The target was a carrier domain-containing protein from Cystobacterineae.

Target sequence: MELNERIGKALRAAGMEDVPRSTSEPLAAYGMDSLLMVLSVAALEKEFSLRISGHEFSESSFESLDTLARWLRRLGAT

Starting nanobody, numbered sequentially along its chain: QVQLQESGGGLVQAGGSLRLSCVASGRTISDDVMVWFRQAPGKERKFVAAIMGSKTRYAESVKGRFTISRDNAKNTVHLQMNSLKPEDTAVYYCHSIDLETWGTYWGKGTQVTVSS

Predicted complex (target, then binder):
């Protein structure tokens, strides 16, 4: 499963009903806020078998699917 | 030692209402993200609702019917469940996320059974 597809799955599980198709679109337009970010971290940890500490979390990583994918690759997601 | 204790579950007919409570001890939860999950028999645990400060979020299947709220004076989070359907039958779990440590805590669950 492609990385962006797995990210989308995790975001839907966290409660983002309408995940953007374009990877550069702002996630804020699709309901990303601080609460959904927290829920999304938990869902991403489960999807990628990662342990994400609060100090690794950055709000800028959640701007788009592109930024989120880059951040997750730096954390070891494939 | 942090503990979350759910209560308020039970048997109710379709169309009825229940109010779940989750009381925390061992830490103050006013700054936590508090979440309700549910798990139907043979299924994965699924997100229901969450609250952080004044922000709330709901699963689509419960929007307009369920309301999450917090009473910080009592260190308690609630789930008001209206217009219940048989598909809402599940064990409901309270979950907290400590935003300073990212530690998480789970309650033991309370059974909700909605008969048709």
């Amino acid at each position: 499963m492609e990385l962006n597809e797995r990210i989308g799955k995790a975001l839907r599980a966290a409660g983002m009903e309408d995940v953007p198709r374009s990877t550069s679109e702002p996630l804020a337009a699709y309901g990303m806020d601080s609460l959904l970010m927290v829920l999304s971290v938990a869902a991403l940890e489960k999807e990628f078998s990662l342990r994400i500490s609060g100090h690794e979390f950055s709000e800028s990583s959640f701007e788009s699917l592109d930024t989120l994918a880059r951040w997750l690759r730096r954390l070891g997601a494939t | 030692q942090v503990q979350l204790q759910e209560s308020g579950g039970g048997l109710v007919q379709a169309g009825g209402s229940l109010r779940l409570s989750c009381v925390a001890s061992g830490r103050t939860i006013s700054d936590d993200v508090m979440v309700w999950f549910r798990q139907a028999p043979g299924k994965e645990r699924k997100f229901v609702a969450a609250i952080m400060g004044s922000k709330t979020r709901y699963a689509e299947s419960v929007k307009g019917r369920f309301t999450i709220s917090r009473d910080n004076a009592k260190n308690t989070v609630h789930l008001q469940m209206n217009s219940l359907k048989p598909e809402d039958t599940a064990v409901y779990y309270c979950h907290s996320i400590d935003l300073e440590t990212w530690g998480t805590y789970w309650g033991k669950g309370t059974q909700v059974t909605v008969s048709s």

Every structure and binding outcome described here was predicted by computation, and none was measured.

## Trial 1: Position 102

The first substitution was W to M at position 102, in the binder's CDR3 loop, where tryptophan lay against target V38, V41, G54 and F57. Computationally, the mutant bound more favorably than the starting design, and it became the parent sequence. Methionine kept only the V41 contact, so its advantage may have come from the easier fit of a slim, flexible side chain.

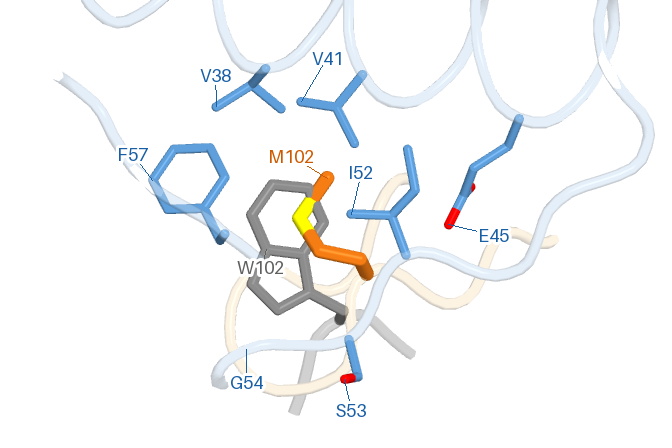
W to M at position 102 near target V41 and F57, with the old side chain gray, the new one orange and target residues blue. These views use one predicted model apiece and draw its polar contacts as dashes; the text counts only contacts that most of the models share.

## Trial 2: Position 52

M to Y at position 52 replaced a CDR2 residue resting on target S34 and L35. Predicted affinity fell sharply relative to the parent sequence, which was retained. No reliable binding arrangement emerged, perhaps because a rigid aromatic ring was too bulky against this helix.

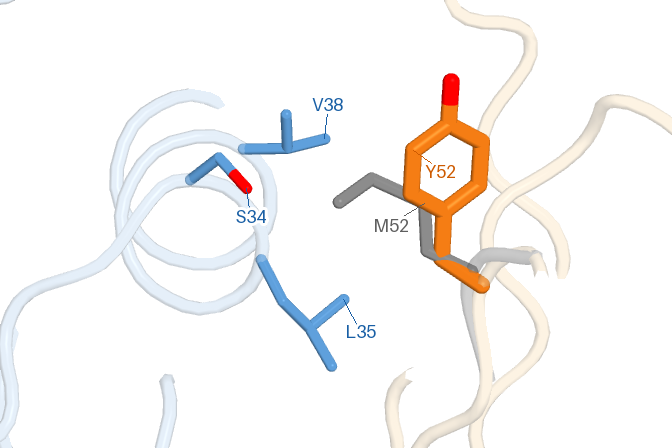
M to Y at position 52, beside target S34, L35 and V38.

## Trial 3: Positions 55 and 102

This trial paired K to N at position 55 with M to R at position 102. The lysine had grazed target D33, S34 and L35, while the methionine contacted V41. The mutant was expected to bind less avidly than the parent sequence and was dropped. Asparagine met target L35, and arginine reached V41, G54 and F57. A charge on that nonpolar patch may have been costly, but neither substitution was tested alone.

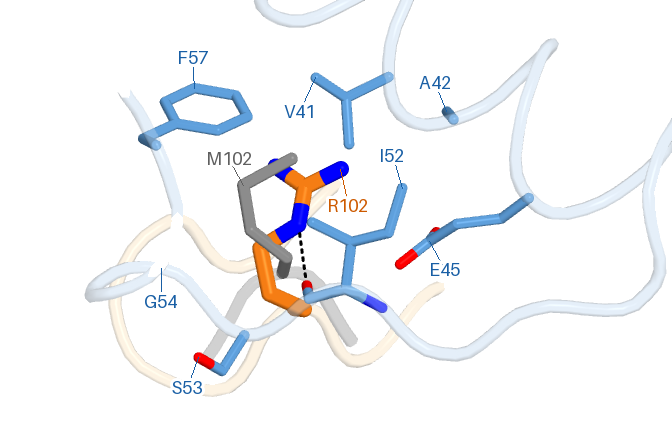
M to R at position 102, near target V41, G54 and F57.

## Trial 4: Position 55

K to Y at position 55 changed the lysine that skimmed target D33, S34 and L35. In the model, this strongly disfavored complex formation, and the parent sequence stayed. The binder adopted a different orientation, with tyrosine against target V41, suggesting that the original arrangement accommodated the ring poorly.

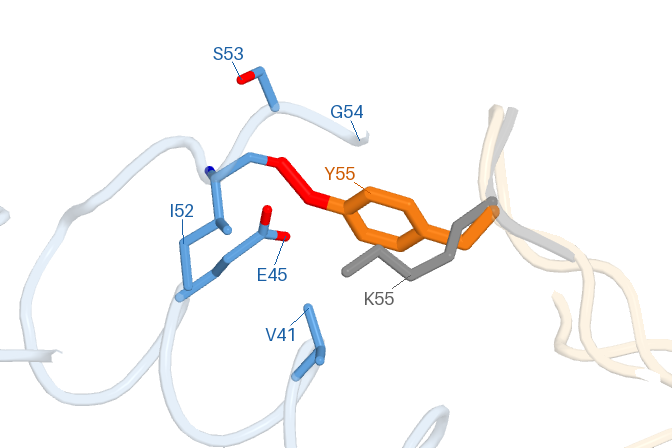
K to Y at position 55 near target V41 and E45, with the old binder superimposed on the new pose.

## Trial 5: Positions 57 and 103

R to K at position 57 accompanied G to T at position 103. In CDR2, the arginine had hydrogen-bonded to the backbone of target G15 and leaned on L36; the glycine only brushed target R51. Computed affinity declined steeply against the parent sequence, and both were discarded. The binder could not be placed with confidence. Lysine may have lacked arginine's reach, although threonine could also have strained CDR3.

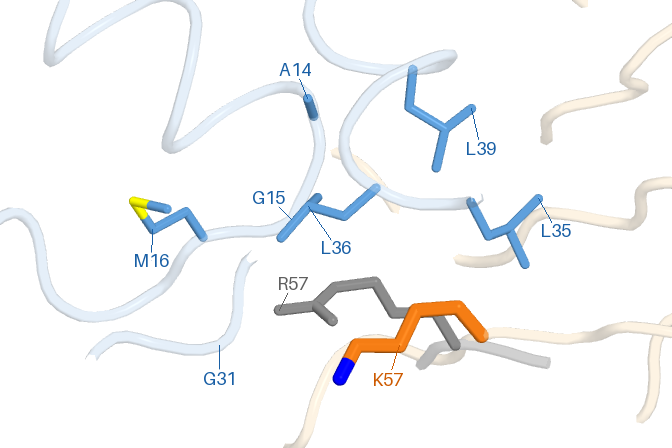
R to K at position 57, near target G15, G31 and L36.

## Trial 6: Position 57

R to L at position 57 replaced only the arginine that engaged target G15 and L36. The predicted consequence was greatly weakened binding, so the parent sequence was kept. No dependable complex was found. Leucine's side chain cannot donate a hydrogen bond, so losing the link to the target backbone was a likely cause.

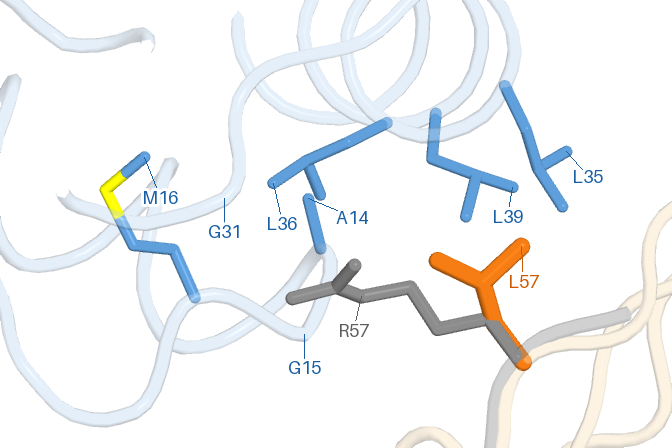
R to L at position 57, overlaid on the earlier pose near target G15 and L36.

## Trial 7: Position 102

M to L at position 102 exchanged the side chain on target V41 for a branched one. Computationally, this binder compared unfavorably with the parent sequence and was set aside. Leucine contacted target S53, G54 and F57 but left V41. Both residues are hydrophobic, so the difference probably lay in shape.

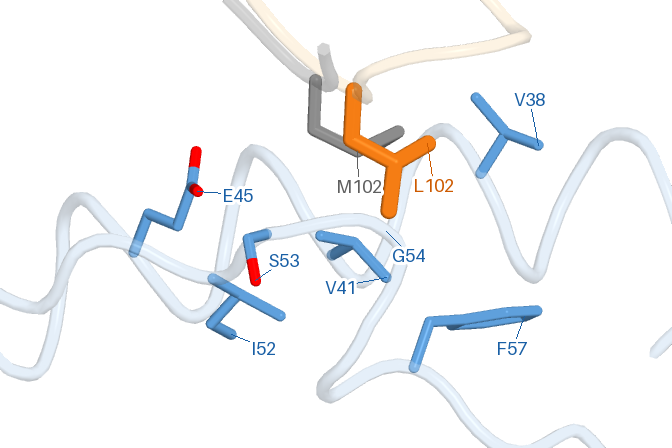
M to L at position 102, near target V41, S53, G54 and F57.

## Trial 8: Position 97

I to L at position 97 altered a CDR3 residue seated on target V38 and A42. Modelled affinity decreased, leaving the parent sequence in place. Leucine kept both contacts, but binder V33 lost its contact with target V38. Moving a side-chain branch apparently disturbed the packing next door.

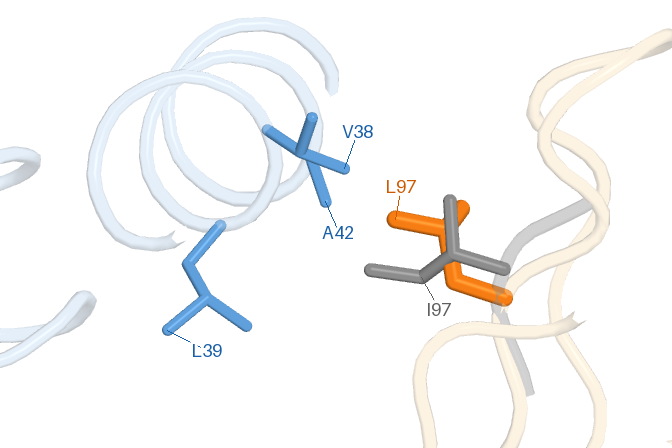
I to L at position 97, beside target V38, L39 and A42.

## Trial 9: Position 57

R to Y at position 57 put an aromatic ring where arginine had met target G15 and L36. The mutant was predicted to bind far less avidly than the parent sequence and was rejected. Its placement was uncertain. Tyrosine can donate a hydrogen bond, but probably could not reproduce the geometry of arginine's flexible chain and guanidinium tip.

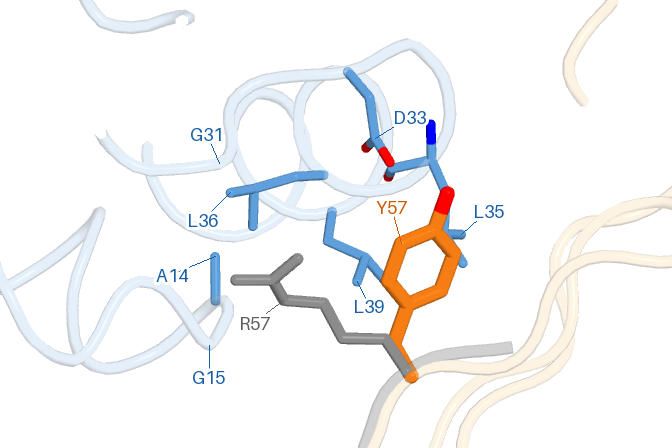
R to Y at position 57, overlaid on the earlier pose near target G15, G31 and L36.

## Trial 10: Position 97

I to K at position 97 introduced a charge where isoleucine touched target V38 and A42. Relative to the parent sequence, this heavily disfavored the computed complex and was not kept. No convincing pose emerged, plausibly because burying lysine against nonpolar residues strips away its water without compensation.

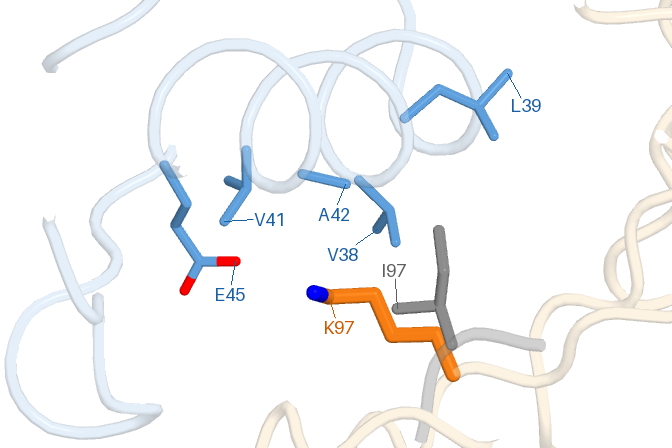
I to K at position 97, near target V38, A42 and E45.

## Trial 11: Positions 50 and 103

A to I at position 50 came with G to F at position 103. The alanine had sat against target L39, and the glycine had grazed target R51. Predicted affinity declined markedly, and the parent sequence stood. The model gave no trustworthy interface. Both substitutions added bulk, and either could have caused crowding.

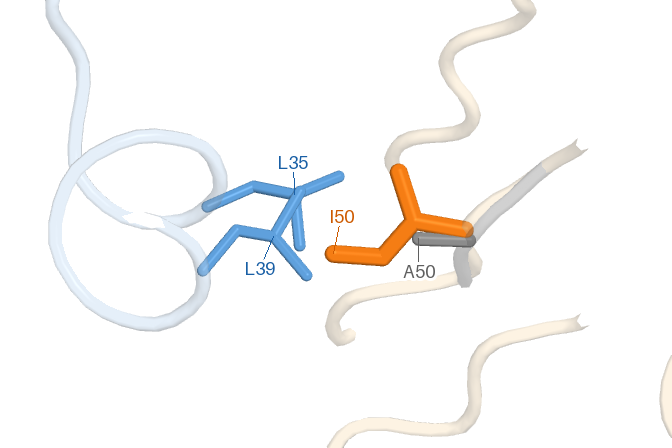
A to I at position 50, overlaid on the earlier pose beside target L35 and L39.

## Trial 12: Positions 33 and 102

V to T at position 33, in CDR1, joined M to L at position 102. The valine had contacted target L35 and V38, and the methionine V41. The computed consequence was weaker binding than for the parent sequence, so neither was retained. Threonine kept only target V38, while leucine met V41, G54 and F57. Leucine had already been unfavorable alone, leaving the effect of the more polar threonine unclear.

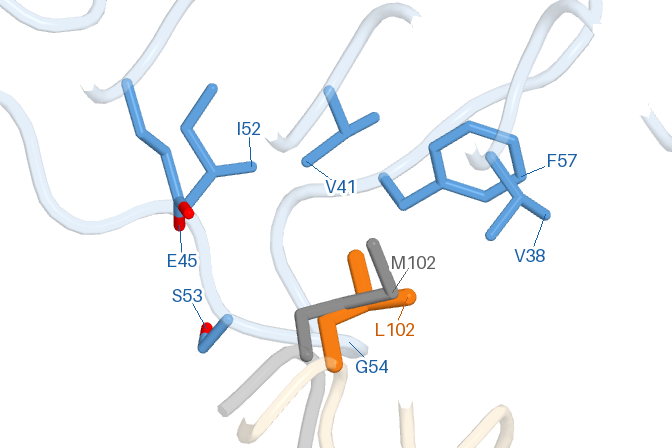
M to L at position 102, beside target V41, G54 and F57.

## Trial 13: Position 52

M to L at position 52 shortened the side chain lying across target S34 and L35. Computationally, the variant bound less favorably than the parent sequence and was dropped. Leucine made only glancing contact with target L35. Taken with the tyrosine result, this suggested that the site needed reach without bulk.

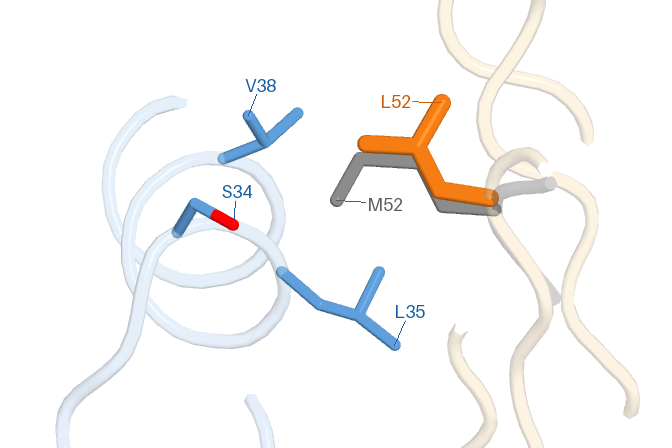
M to L at position 52, near target S34, L35 and V38.

## Trial 14: Positions 102 and 103

M to W at position 102 restored the starting residue, alongside G to A at position 103. The methionine had rested on target V41, with the glycine just reaching target R51. Predicted affinity decreased greatly, and the parent sequence remained. No pose was well supported. Tryptophan had already proved less favorable in the model, and alanine may have added to the cost by restricting the loop.

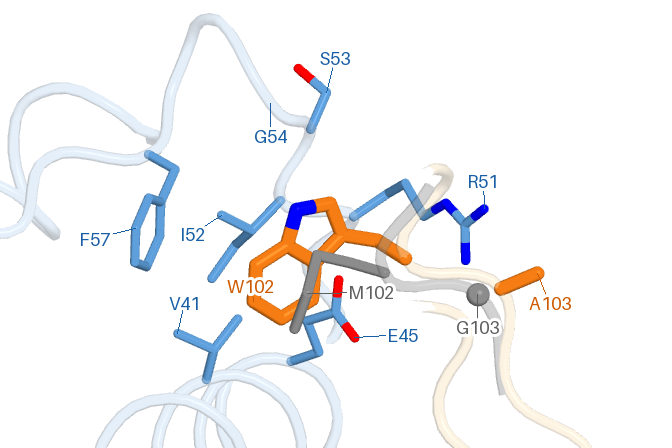
M to W at position 102 and G to A at position 103, overlaid on the earlier pose near target V41, R51 and F57.

## Trial 15: Positions 56 and 57

T to F at position 56 was combined with R to L at position 57. The threonine had lightly touched target L35, while the arginine engaged G15 and L36. The mutant was expected to bind much less avidly than the parent sequence and was discarded. Its interface was unresolved. The leucine substitution alone had done likewise, so little could be inferred about phenylalanine.

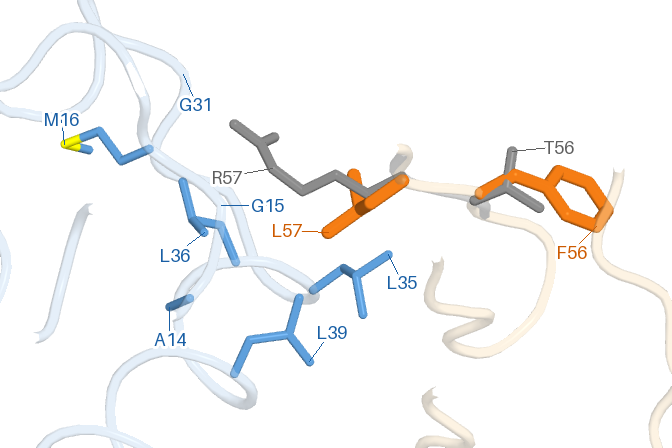
T to F at position 56 and R to L at position 57, overlaid on the earlier pose near target G15, L35 and L36.

## Trial 16: Position 104

T to Q at position 104 changed a CDR3 residue with no consistent target contact. In the prediction, this favored complex formation relative to the parent sequence, which the variant then replaced. Glutamine lay against target A42 and hydrogen-bonded to E45. Its longer side chain probably bridged a gap that threonine could not.

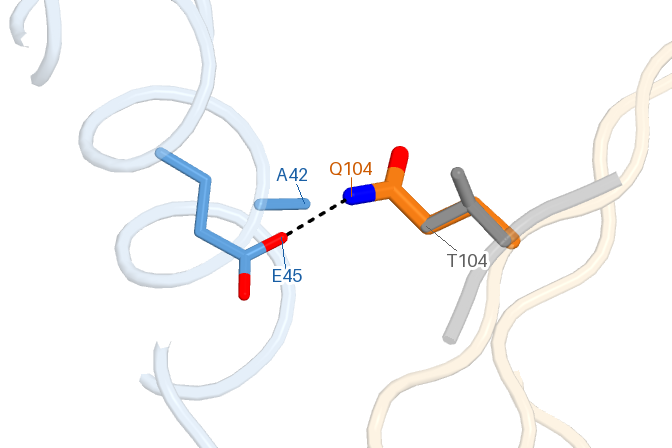
T to Q at position 104, beside target A42 and E45.

## Trial 17: Position 54

S to T at position 54 added a methyl group to a CDR2 residue that made no lasting contact with the target. Computed affinity held steady, and the parent sequence kept its serine. Threonine did not engage the target either, which likely explained the indifference.

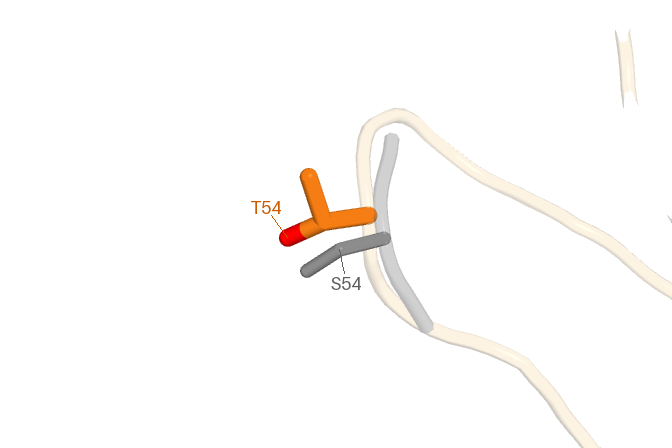
S to T at position 54, with no target residue near enough to show.

## Trial 18: Positions 98 and 103

D to E at position 98 was paired with G to R at position 103. Neither residue steadily touched the target in the current parent sequence. The predicted consequence was strengthened binding, and both were carried forward.

The new residues also lacked stable contacts. However, binder E100 gained a backbone-to-backbone hydrogen bond with target G54, and binder M102 gained contacts with target A42 and S53. The pair may have reshaped CDR3, though neither substitution could be credited alone.

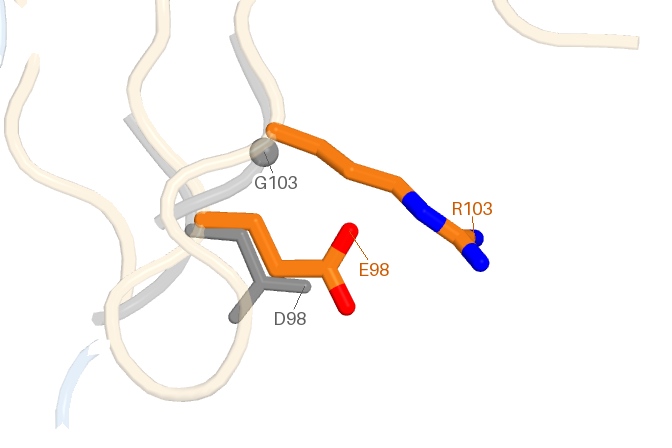
D to E at position 98 and G to R at position 103, with no target residue near enough to show.

## What the predictions favored

The best design came from trial 18 and was predicted to bind far better than the starting nanobody, with a confidently modelled interface. Its new residues were E98, M102, R103 and Q104.

Final sequence: QVQLQESGGGLVQAGGSLRLSCVASGRTISDDVMVWFRQAPGKERKFVAAIMGSKTRYAESVKGRFTISRDNAKNTVHLQMNSLKPEDTAVYYCHSIELETMRQYWGKGTQVTVSS

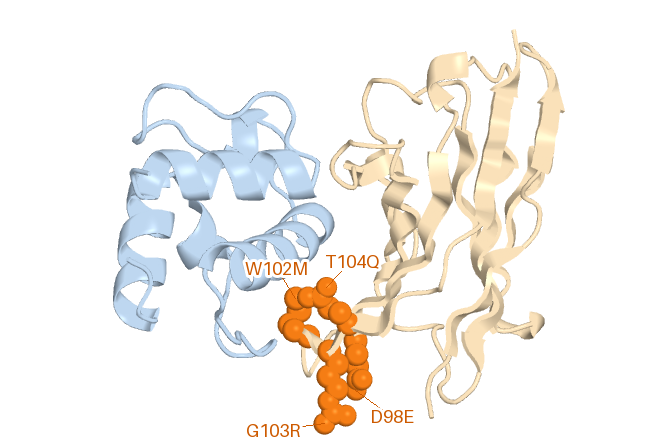
The final complex, with the target pale blue, the binder pale orange and the substituted side chains as orange spheres.

The predictions favored closely fitted nonpolar side chains over the target's helical L35, V38, L39, V41 and A42. Binder V33, V35, F47, A50, M52, I97, L99 and M102 covered this surface. Shape mattered: flexible methionine was the best residue tried at positions 52 and 102, as was isoleucine at 97, and even leucine fell short at all three.

Around that core, the models favored polar groups able to reach hydrogen-bond partners. Binder R57 bonded to the backbone of target G15 and G31, and every variant lacking it fared far worse. Binder K55 reached target S34, and binder Q104 reached target E45. Backbone hydrogen bonds also linked binder E60 to target E17, despite their like charges, and binder E100 to target G54. The latter appeared with the binder's E98 and R103 pair, suggesting that loop residues outside the interface can help.

The predictions argued against replacing binder R57, placing large aromatic rings at positions 52, 55 or 102, or putting a positive charge at 97. Added bulk at 50 and charge at 102 were also suspect, although each was tested only alongside another substitution.